The target is a thioredoxin domain-containing protein from Micrococcales.

Target sequence: MDLMTPAGAEHPVVAELGITPGTAATFVQLSSRFCRPCRAAHQVLERVAATTPGVVHVDVDVSDHLALGERLDVRATPTVLVLDADGVERARVVGAPTFAQARAAVAALSTR

Starting antibody Fv, numbered sequentially along each chain: VH: QVQLQESGPGLVKPSETLSLTCTVSGFSINDYSWHWVRQAPGKGLEWLGVIFPLGNTRYNTPFTSRLTISVDTSKNQFSLKLSSVTAADTAVYYCARQLLLYLDHWGQGTLVTVSS VL: EIVLTQSPDFQSVTPKEKVTITCRASQSVRTFLHWYQQKPDQSPKLLIKHASTLESGIPSRFSGSGSGTDFTLTINSLEAEDAATYYCQQLYSLQWTFGQGTKLEIK

Modelled complex:
Amino acid sequence: MDLMTPAGAEHPVVAELGITPGTAATFVQLSSRFCRPCRAAHQVLERVAATTPGVVHVDVDVSDHLALGERLDVRATPTVLVLDADGVERARVVGAPTFAQARAAVAALSTR
Amino acid sequence: QVQLQESGPGLVKPSETLSLTCTVSGFSINDYSWHWVRQAPGKGLEWLGVIFPLGNTRYNTPFTSRLTISVDTSKNQFSLKLSSVTAADTAVYYCARQLLLYLDHWGQGTLVTVSS
Amino acid sequence: EIVLTQSPDFQSVTPKEKVTITCRASQSVRTFLHWYQQKPDQSPKLLIKHASTLESGIPSRFSGSGSGTDFTLTINSLEAEDAATYYCQQLYSLQWTFGQGTKLEIK
Repeated sequence: MDLMTPAGAEHPVVAELGITPGTAATFVQLSSRFCRPCRAAHQVLERVAATTPGVVHVDVDVSDHLALGERLDVRATPTVLVLDADGVERARVVGAPTFAQARAAVAALSTR
Repeated sequence: QVQLQESGPGLVKPSETLSLTCTVSGFSINDYSWHWVRQAPGKGLEWLGVIFPLGNTRYNTPFTSRLTISVDTSKNQFSLKLSSVTAADTAVYYCARQLLLYLDHWGQGTLVTVSS
Repeated sequence: EIVLTQSPDFQSVTPKEKVTITCRASQSVRTFLHWYQQKPDQSPKLLIKHASTLESGIPSRFSGSGSGTDFTLTINSLEAEDAATYYCQQLYSLQWTFGQGTKLEIK
């Protein structure tokens, strides 16, 4: 039973995790236990959220949520879903984004 | 296969706290969101609230001051506490599993009567 | 809050007839509208998800359609076991709401 999200629709992760989307952007980070790039991504995205108004960061350890990780199609960690203010996925990054990359993603969503 | 079973006292005195537990088998409680929904006799379905995999909760507006939903991961259970009950809280209480945007599994329901 | 208004509240129907139940949302829910069946003295059961997709094990006589604010549940050849109350459901701002229900009785 596999349901696809229509283009431009709120990502199901919003309702499944109870996320209130940030007014500028939401980073949903999918991590695993014992993952150095996941810790690096966490530090970067926490800094972006703390220093940029309207940015939310949620870090999910899919090692503790295996079926959820499967529904989100997590094939490698970290994977970062970039959601706009309406909760629509606008980008998906596999691996740890740099601070510059994360800030650029927020800027692109803010100019719409 | 997923099974949900509500348990708890069927009779609660006014002004006391209604307390129910839902036992989940077949899946890990950590992988889904879990709901309480009730139905007063002869009435429709009323959503009470949800607990999400990360432990955060959302409650239907009329219940925000009285309702607590919690999880016990070691027992694969989640629970409802509704304080300061009145006769208006008499209902069949259902627990349900959320998949995506809908409730795909429901418990059988348990009647709770608020009466002295 | 998005209010879901079902019509009719109650309908007495004859077996083998086509039955149509509507659900109107106070604002657009696109296709994220789901239908549940509740037979007497039973818990609700998921019937149709995302406006038109039948849940596994649901007979093909049930169908759903609609998008935006107007949705329809259709039972093409009603059977006696379809006597039940039907509910539509959606969420907005993490608040789930149900329609008030449509009760179908046979005869």

Every structure and every effect on binding described here was predicted by computation, not measured.

The first step combined VH P53G and R58N, in CDR-H2, with VL L94E, in CDR-L3. The set was computed to be highly unfavorable. VH Pro53 had rested on target Leu17 and VL Leu94 on target Gly18, while VH Arg58 only grazed target Thr20. The variant could not be placed reliably. Glycine may have loosened its loop, or glutamate may have suited a nonpolar contact poorly. The starting sequence remained the working design.

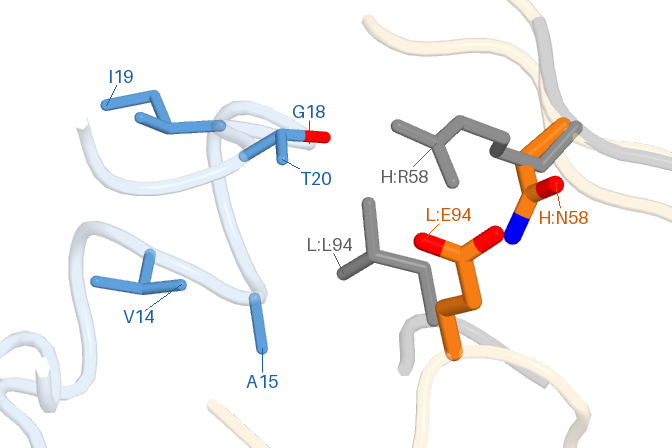
VL L94E and VH R58N are overlaid on the earlier pose near target Gly18 and Thr20, with old side chains gray, new ones orange and target residues blue. Dashes in these pictures mark polar contacts in a single prediction; the discussion ignores those that don't recur across predictions.

Step 2 introduced VH D31Y and F52K with VL E55Q, and the calculation strongly disfavored it. In CDR-H1, VH Asp31 had hydrogen-bonded to the backbone of target Leu66 and Ala67. VH Phe52 had covered target Leu17 and Gly18, whereas VL Glu55 had no lasting contact. No dependable pose emerged, but the old contacts made the VH mutations the likelier causes.

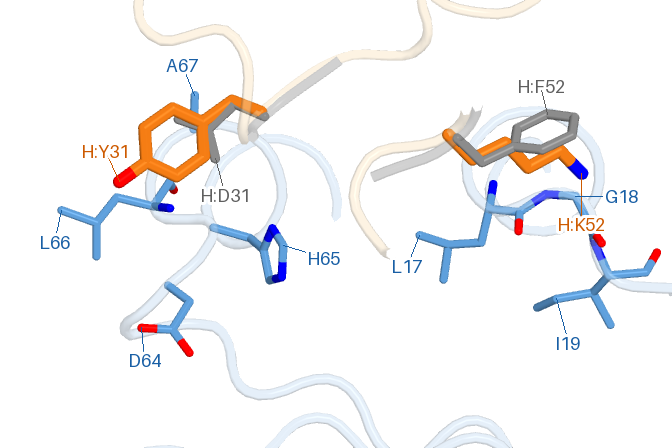
VH D31Y and F52K are laid onto the earlier pose beside target Leu17, Gly18, His65 and Ala67.

VH N30S, F52Y and L99D made up step 3, giving what was expected to be a much weaker binder. The backbone of VH Asn30 had bonded to target His65, VH Phe52 had lain over target Leu17 and Gly18, and VH Leu99, in CDR-H3, had leaned on target Arg71. Added polarity at the packing positions may have been costly, although the new complex was too uncertain to show this.

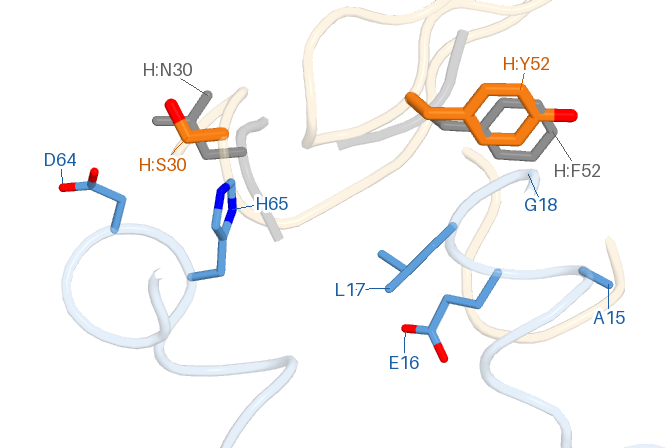
VH F52Y and N30S appear with target Leu17, Gly18 and His65.

Step 4 paired VH N30S with D31L and was predicted to be very harmful. No convincing pose was found. Serine could in principle keep the backbone bond from VH position 30 to target His65, but a leucine side chain cannot accept hydrogen bonds as aspartate does. Chemistry therefore pointed toward the loss of VH Asp31, though the pair did not isolate it.

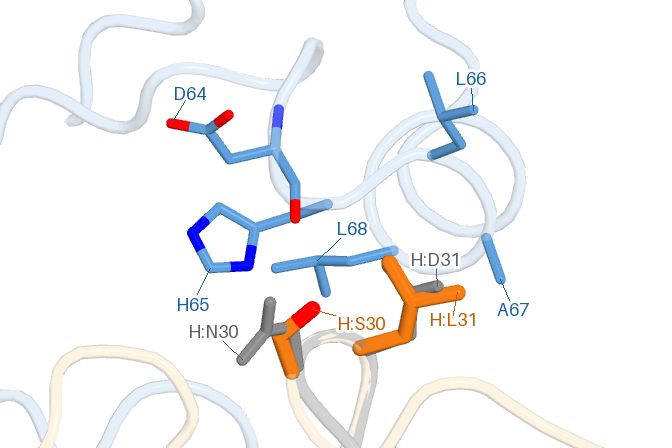
VH D31L and N30S are superimposed on the earlier pose near target Asp64 through Leu68.

In step 5, VH P53I and VL L94Q were together computed to be favorable. Where proline had touched only target Leu17, VH Ile53 also reached target Glu16, His65 and Leu68, and neighboring VH Leu54 gained contact with target Leu17. The branched side chain plausibly filled the space between these target segments more fully. VL Gln94 stayed against target Gly18 and added a hydrogen bond to the backbone of target Val14. Both mutations entered the working design.

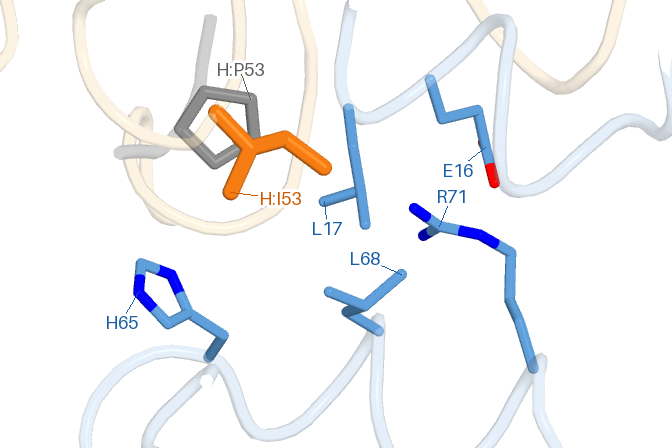
VH P53I is shown among target Glu16, Leu17, His65 and Leu68.

Step 6 tried VH D31W and Y32L with VL L91T, a combination heavily disfavored by the calculation. It replaced the hydrogen-bonding VH Asp31, the VH Tyr32 ring that lay against target Arg71, and VL Leu91, which touched target Ala15. Without a trustworthy pose, the damage could not be apportioned.

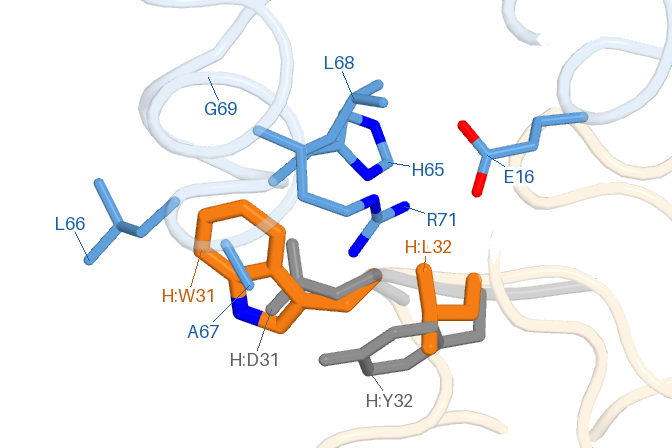
VH D31W and Y32L are overlaid on the earlier pose beside target His65, Ala67 and Arg71.

The step 7 variant, carrying VH Y32H and S33L with VL T31S, was expected to be a far weaker binder. VH Ser33 had hydrogen-bonded to the backbone of target Glu16, a role ill suited to bulky, nonpolar leucine, and histidine offered target Arg71 a smaller ring than tyrosine. VL Thr31 had made no consistent contact. Either VH mutation could have been responsible, but the variant's placement was unresolved.

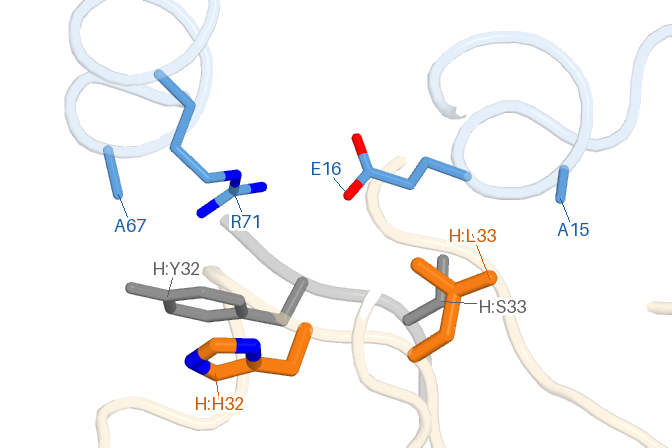
VH S33L and Y32H appear beside target Glu16 and Arg71.

Step 8 made the single mutation VH Y32W, which was predicted to be harmful. Tryptophan still lay against target Arg71, but VH Leu99 lost its contact with that arginine. The larger ring may have disturbed an arrangement in which tyrosine and leucine shared the same partner. Tyrosine was retained.

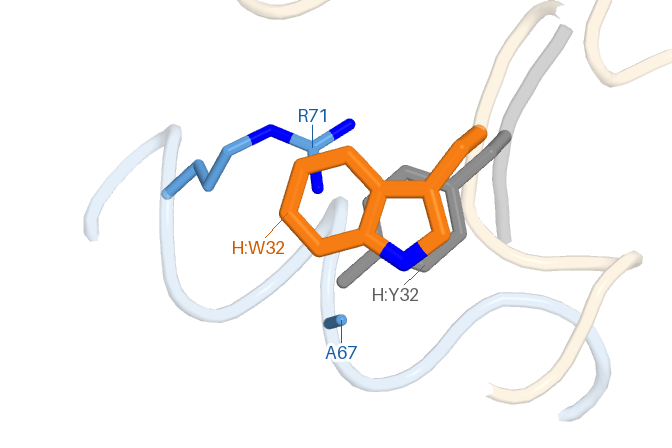
VH Y32W is drawn with target Ala67 and Arg71.

Step 9, VL Q94L, restored the starting residue and was favored by the calculation. The hydrogen bond to target Val14 disappeared, while contact with target Gly18 persisted. The backbones of VL Ser93 and Leu94 now bonded to target Glu10, and VL Leu91 touched it too, although VH Ile53 lost contact with target Leu17. Leucine seemingly let CDR-L3 settle better, and it was kept. The working design now differed from the start only by VH P53I, which isolated that mutation as a predicted gain.

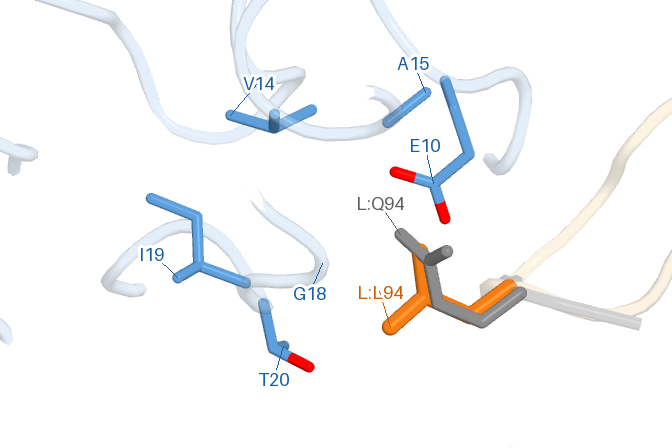
VL Q94L is shown near target Glu10, Val14 and Gly18.

Step 10 combined VH L100E and L101T with VL L91H, and the result was expected to be a stronger binder. VL His91 hydrogen-bonded to target Glu10, where leucine had only packed, arguably a better match for a carboxylate. In CDR-H3, VH Glu100 preserved the contact with target Pro12 and its own backbone bond to target Glu16. VH Thr101 gave up target Pro12 and merely brushed target Glu10 and Ala15.

Elsewhere, VH Asp31 gained a bond to the backbone of target Leu68, VH Ile53 regained target Leu17, and VH Leu54 reached target His65. The CDR-L3 backbone bonds to target Glu10 were lost, as was the contact of VL Phe32 with target Pro6. No mutation could be credited alone, and all three joined the working design.

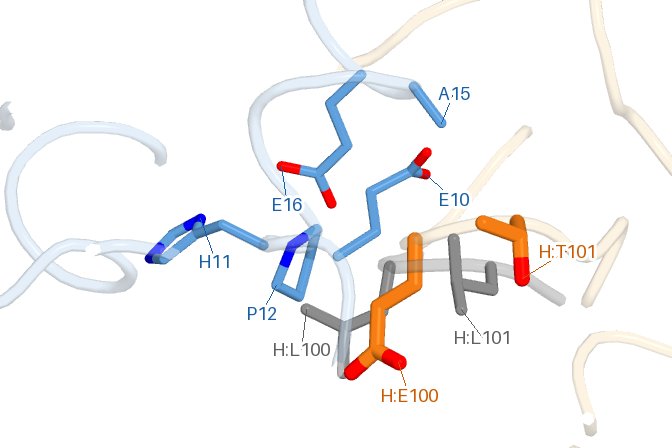
VH L100E and L101T appear with target Glu10, Pro12, Ala15 and Glu16.

VH E100F and VL L94G, in step 11, were computed to be unfavorable. VH Phe100 kept the glutamate's contacts and added target Leu3. However, VL Gly94 had no side chain to lay on target Gly18, and VL His91 exchanged its hydrogen bond to target Glu10 for contact with target Ala15. The VL losses may have outweighed the extra packing, and neither mutation was kept.

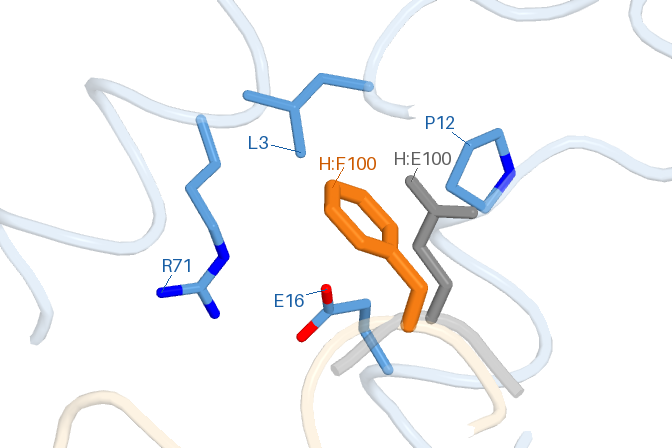
VH E100F is drawn near target Leu3, Pro12 and Glu16.

Step 12 introduced VH D31M and VL H91F, which were predicted to be severely harmful. Both put nonpolar side chains in place of hydrogen-bonding ones. VH Asp31 had engaged the backbone of target Leu66, Ala67 and Leu68, probably through amide groups exposed at the start of a helical stretch, and VL His91 had engaged target Glu10. Either loss might explain the result, since no reliable pose was available to distinguish them.

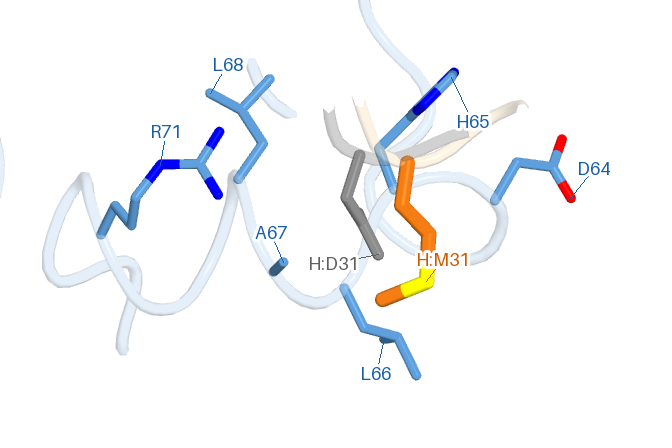
VH D31M is shown beside target Asp64 through Leu68 and Arg71.

In step 13, VH Y32Q alone was strongly disfavored by the calculation. Glutamine replaced the packing against target Arg71 with a hydrogen bond, and VH Asp31 lost its bond to target Leu68. A flexible polar side chain apparently could not substitute for a ring that both supported the arginine and perhaps steadied CDR-H1.

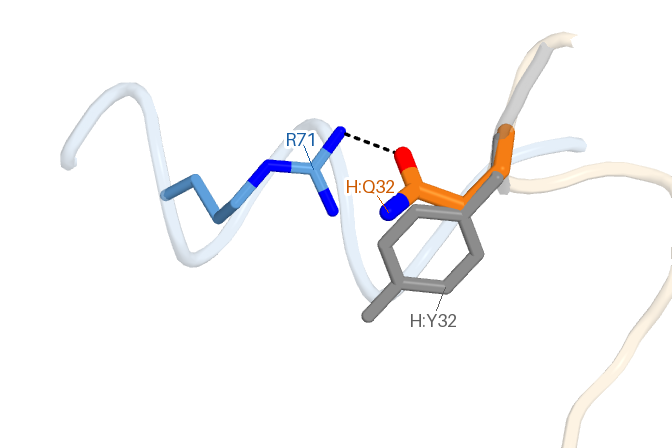
VH Y32Q appears with target Arg71.

Step 14 brought together VH N30Y, I53Y and R58S and was computed to be very unfavorable. VH Asn30 had bonded through its backbone and VH Arg58 had been marginal, but VH Ile53 had nestled among target Glu16, Leu17, His65 and Leu68. Tyrosine may have been too large for that space, an inference the uncertain pose could not confirm.

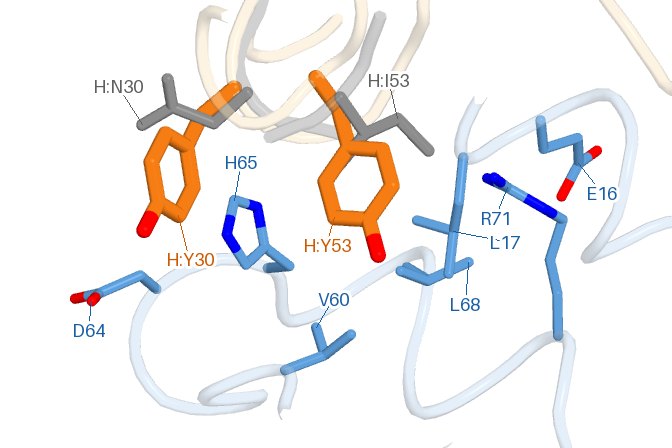
VH I53Y and N30Y are laid onto the earlier pose near target Leu17, His65 and Leu68.

With VH Y32D, step 15 produced a variant expected to be a much weaker binder. The aspartate formed a salt bridge with target Arg71, yet adjacent VH Asp31 lost its packing on target His65 and its bonds to target Ala67 and Leu68. As with glutamine, a new polar interaction came with losses next door. Taken with the milder setback from tryptophan, this suggested that the position needed a ring of about tyrosine's size more than a complementary charge.

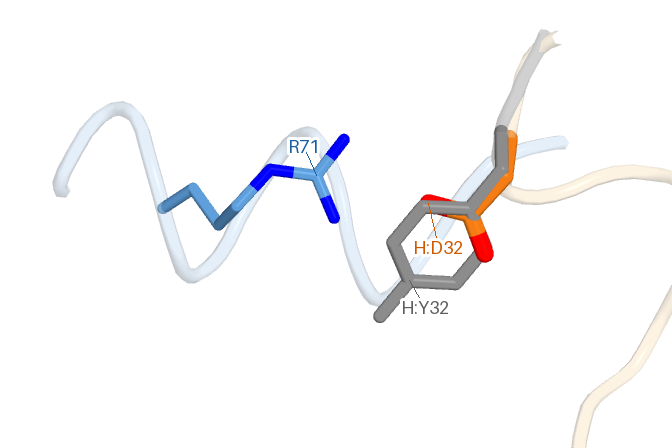
VH Y32D is drawn beside target Arg71.

Step 16 paired VH E100R with VL H91E and was predicted to be harmful. VH Arg100 kept the existing contacts while adding a salt bridge to target Asp2, a hydrogen bond to target Thr5 and packing on target Met4, which VL Lys49 and His50 also reached. However, VL Glu91 put a negative charge near target Glu10 in place of a hydrogen bond, and VH Leu54 lost target His65. The repulsion may have outweighed the wider contact, and the working design stayed unchanged.

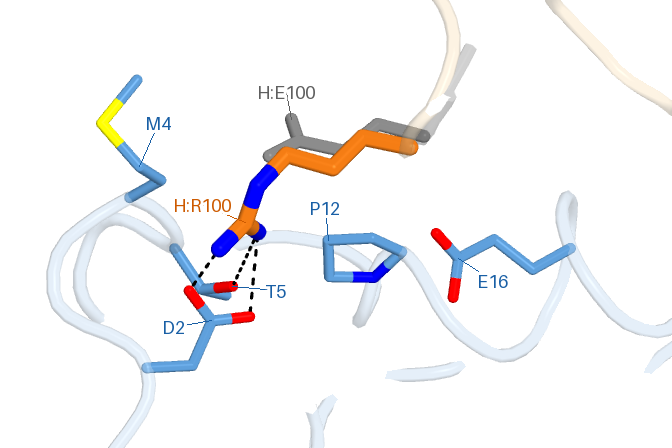
VH E100R is shown with target Asp2, Met4, Thr5, Pro12 and Glu16.

The best design overall came from step 10. It carried VH P53I, L100E and L101T with VL L91H, had a confidently modelled interface, and was expected to be a far stronger binder than the start.

Final sequence: VH: QVQLQESGPGLVKPSETLSLTCTVSGFSINDYSWHWVRQAPGKGLEWLGVIFILGNTRYNTPFTSRLTISVDTSKNQFSLKLSSVTAADTAVYYCARQLETYLDHWGQGTLVTVSS VL: EIVLTQSPDFQSVTPKEKVTITCRASQSVRTFLHWYQQKPDQSPKLLIKHASTLESGIPSRFSGSGSGTDFTLTINSLEAEDAATYYCQQHYSLQWTFGQGTKLEIK

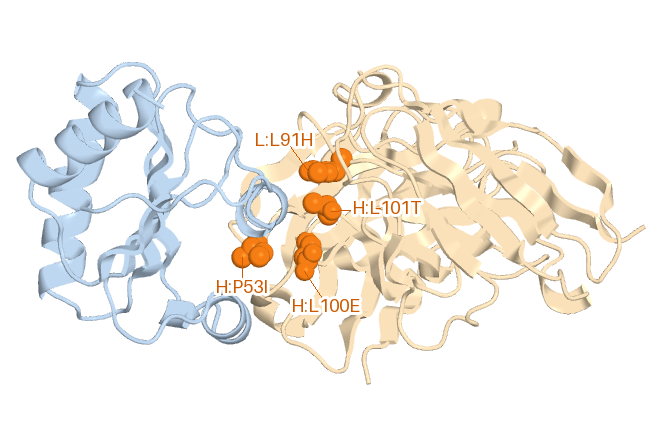
The whole final complex is shown with the target pale blue, the binder pale orange and the side chains that differ from the start as orange spheres.

Along target His65 to Arg71, the predictions favored aspartate at VH 31 to bond to the target backbone, with VH Tyr32 and Leu99 packed against target Arg71. Around target Ala15 to Gly18, they favored a branched hydrophobic residue at VH 53, namely isoleucine, and leucine at VL 94. The best design also retained packing from VH Phe52 and Leu54, and hydrogen bonds to the target backbone from VH Ser33, Asn56 and Gln98. Facing target Glu10, it placed a hydrogen-bonding histidine at VL 91, while VH 100 kept its backbone bond to target Glu16 with every side chain tried.

The evidence was cleanest for VH 32, VH 53 and VL 94, since other positions changed only in combination or not at all. The predictions argued against replacing VH Tyr32, even to gain a salt bridge, and against variants with large hydrophobic residues at VH 31 or 33 or a negative charge at VL 91. Added contacts near the target's N-terminus did not compensate when these central interactions were disturbed.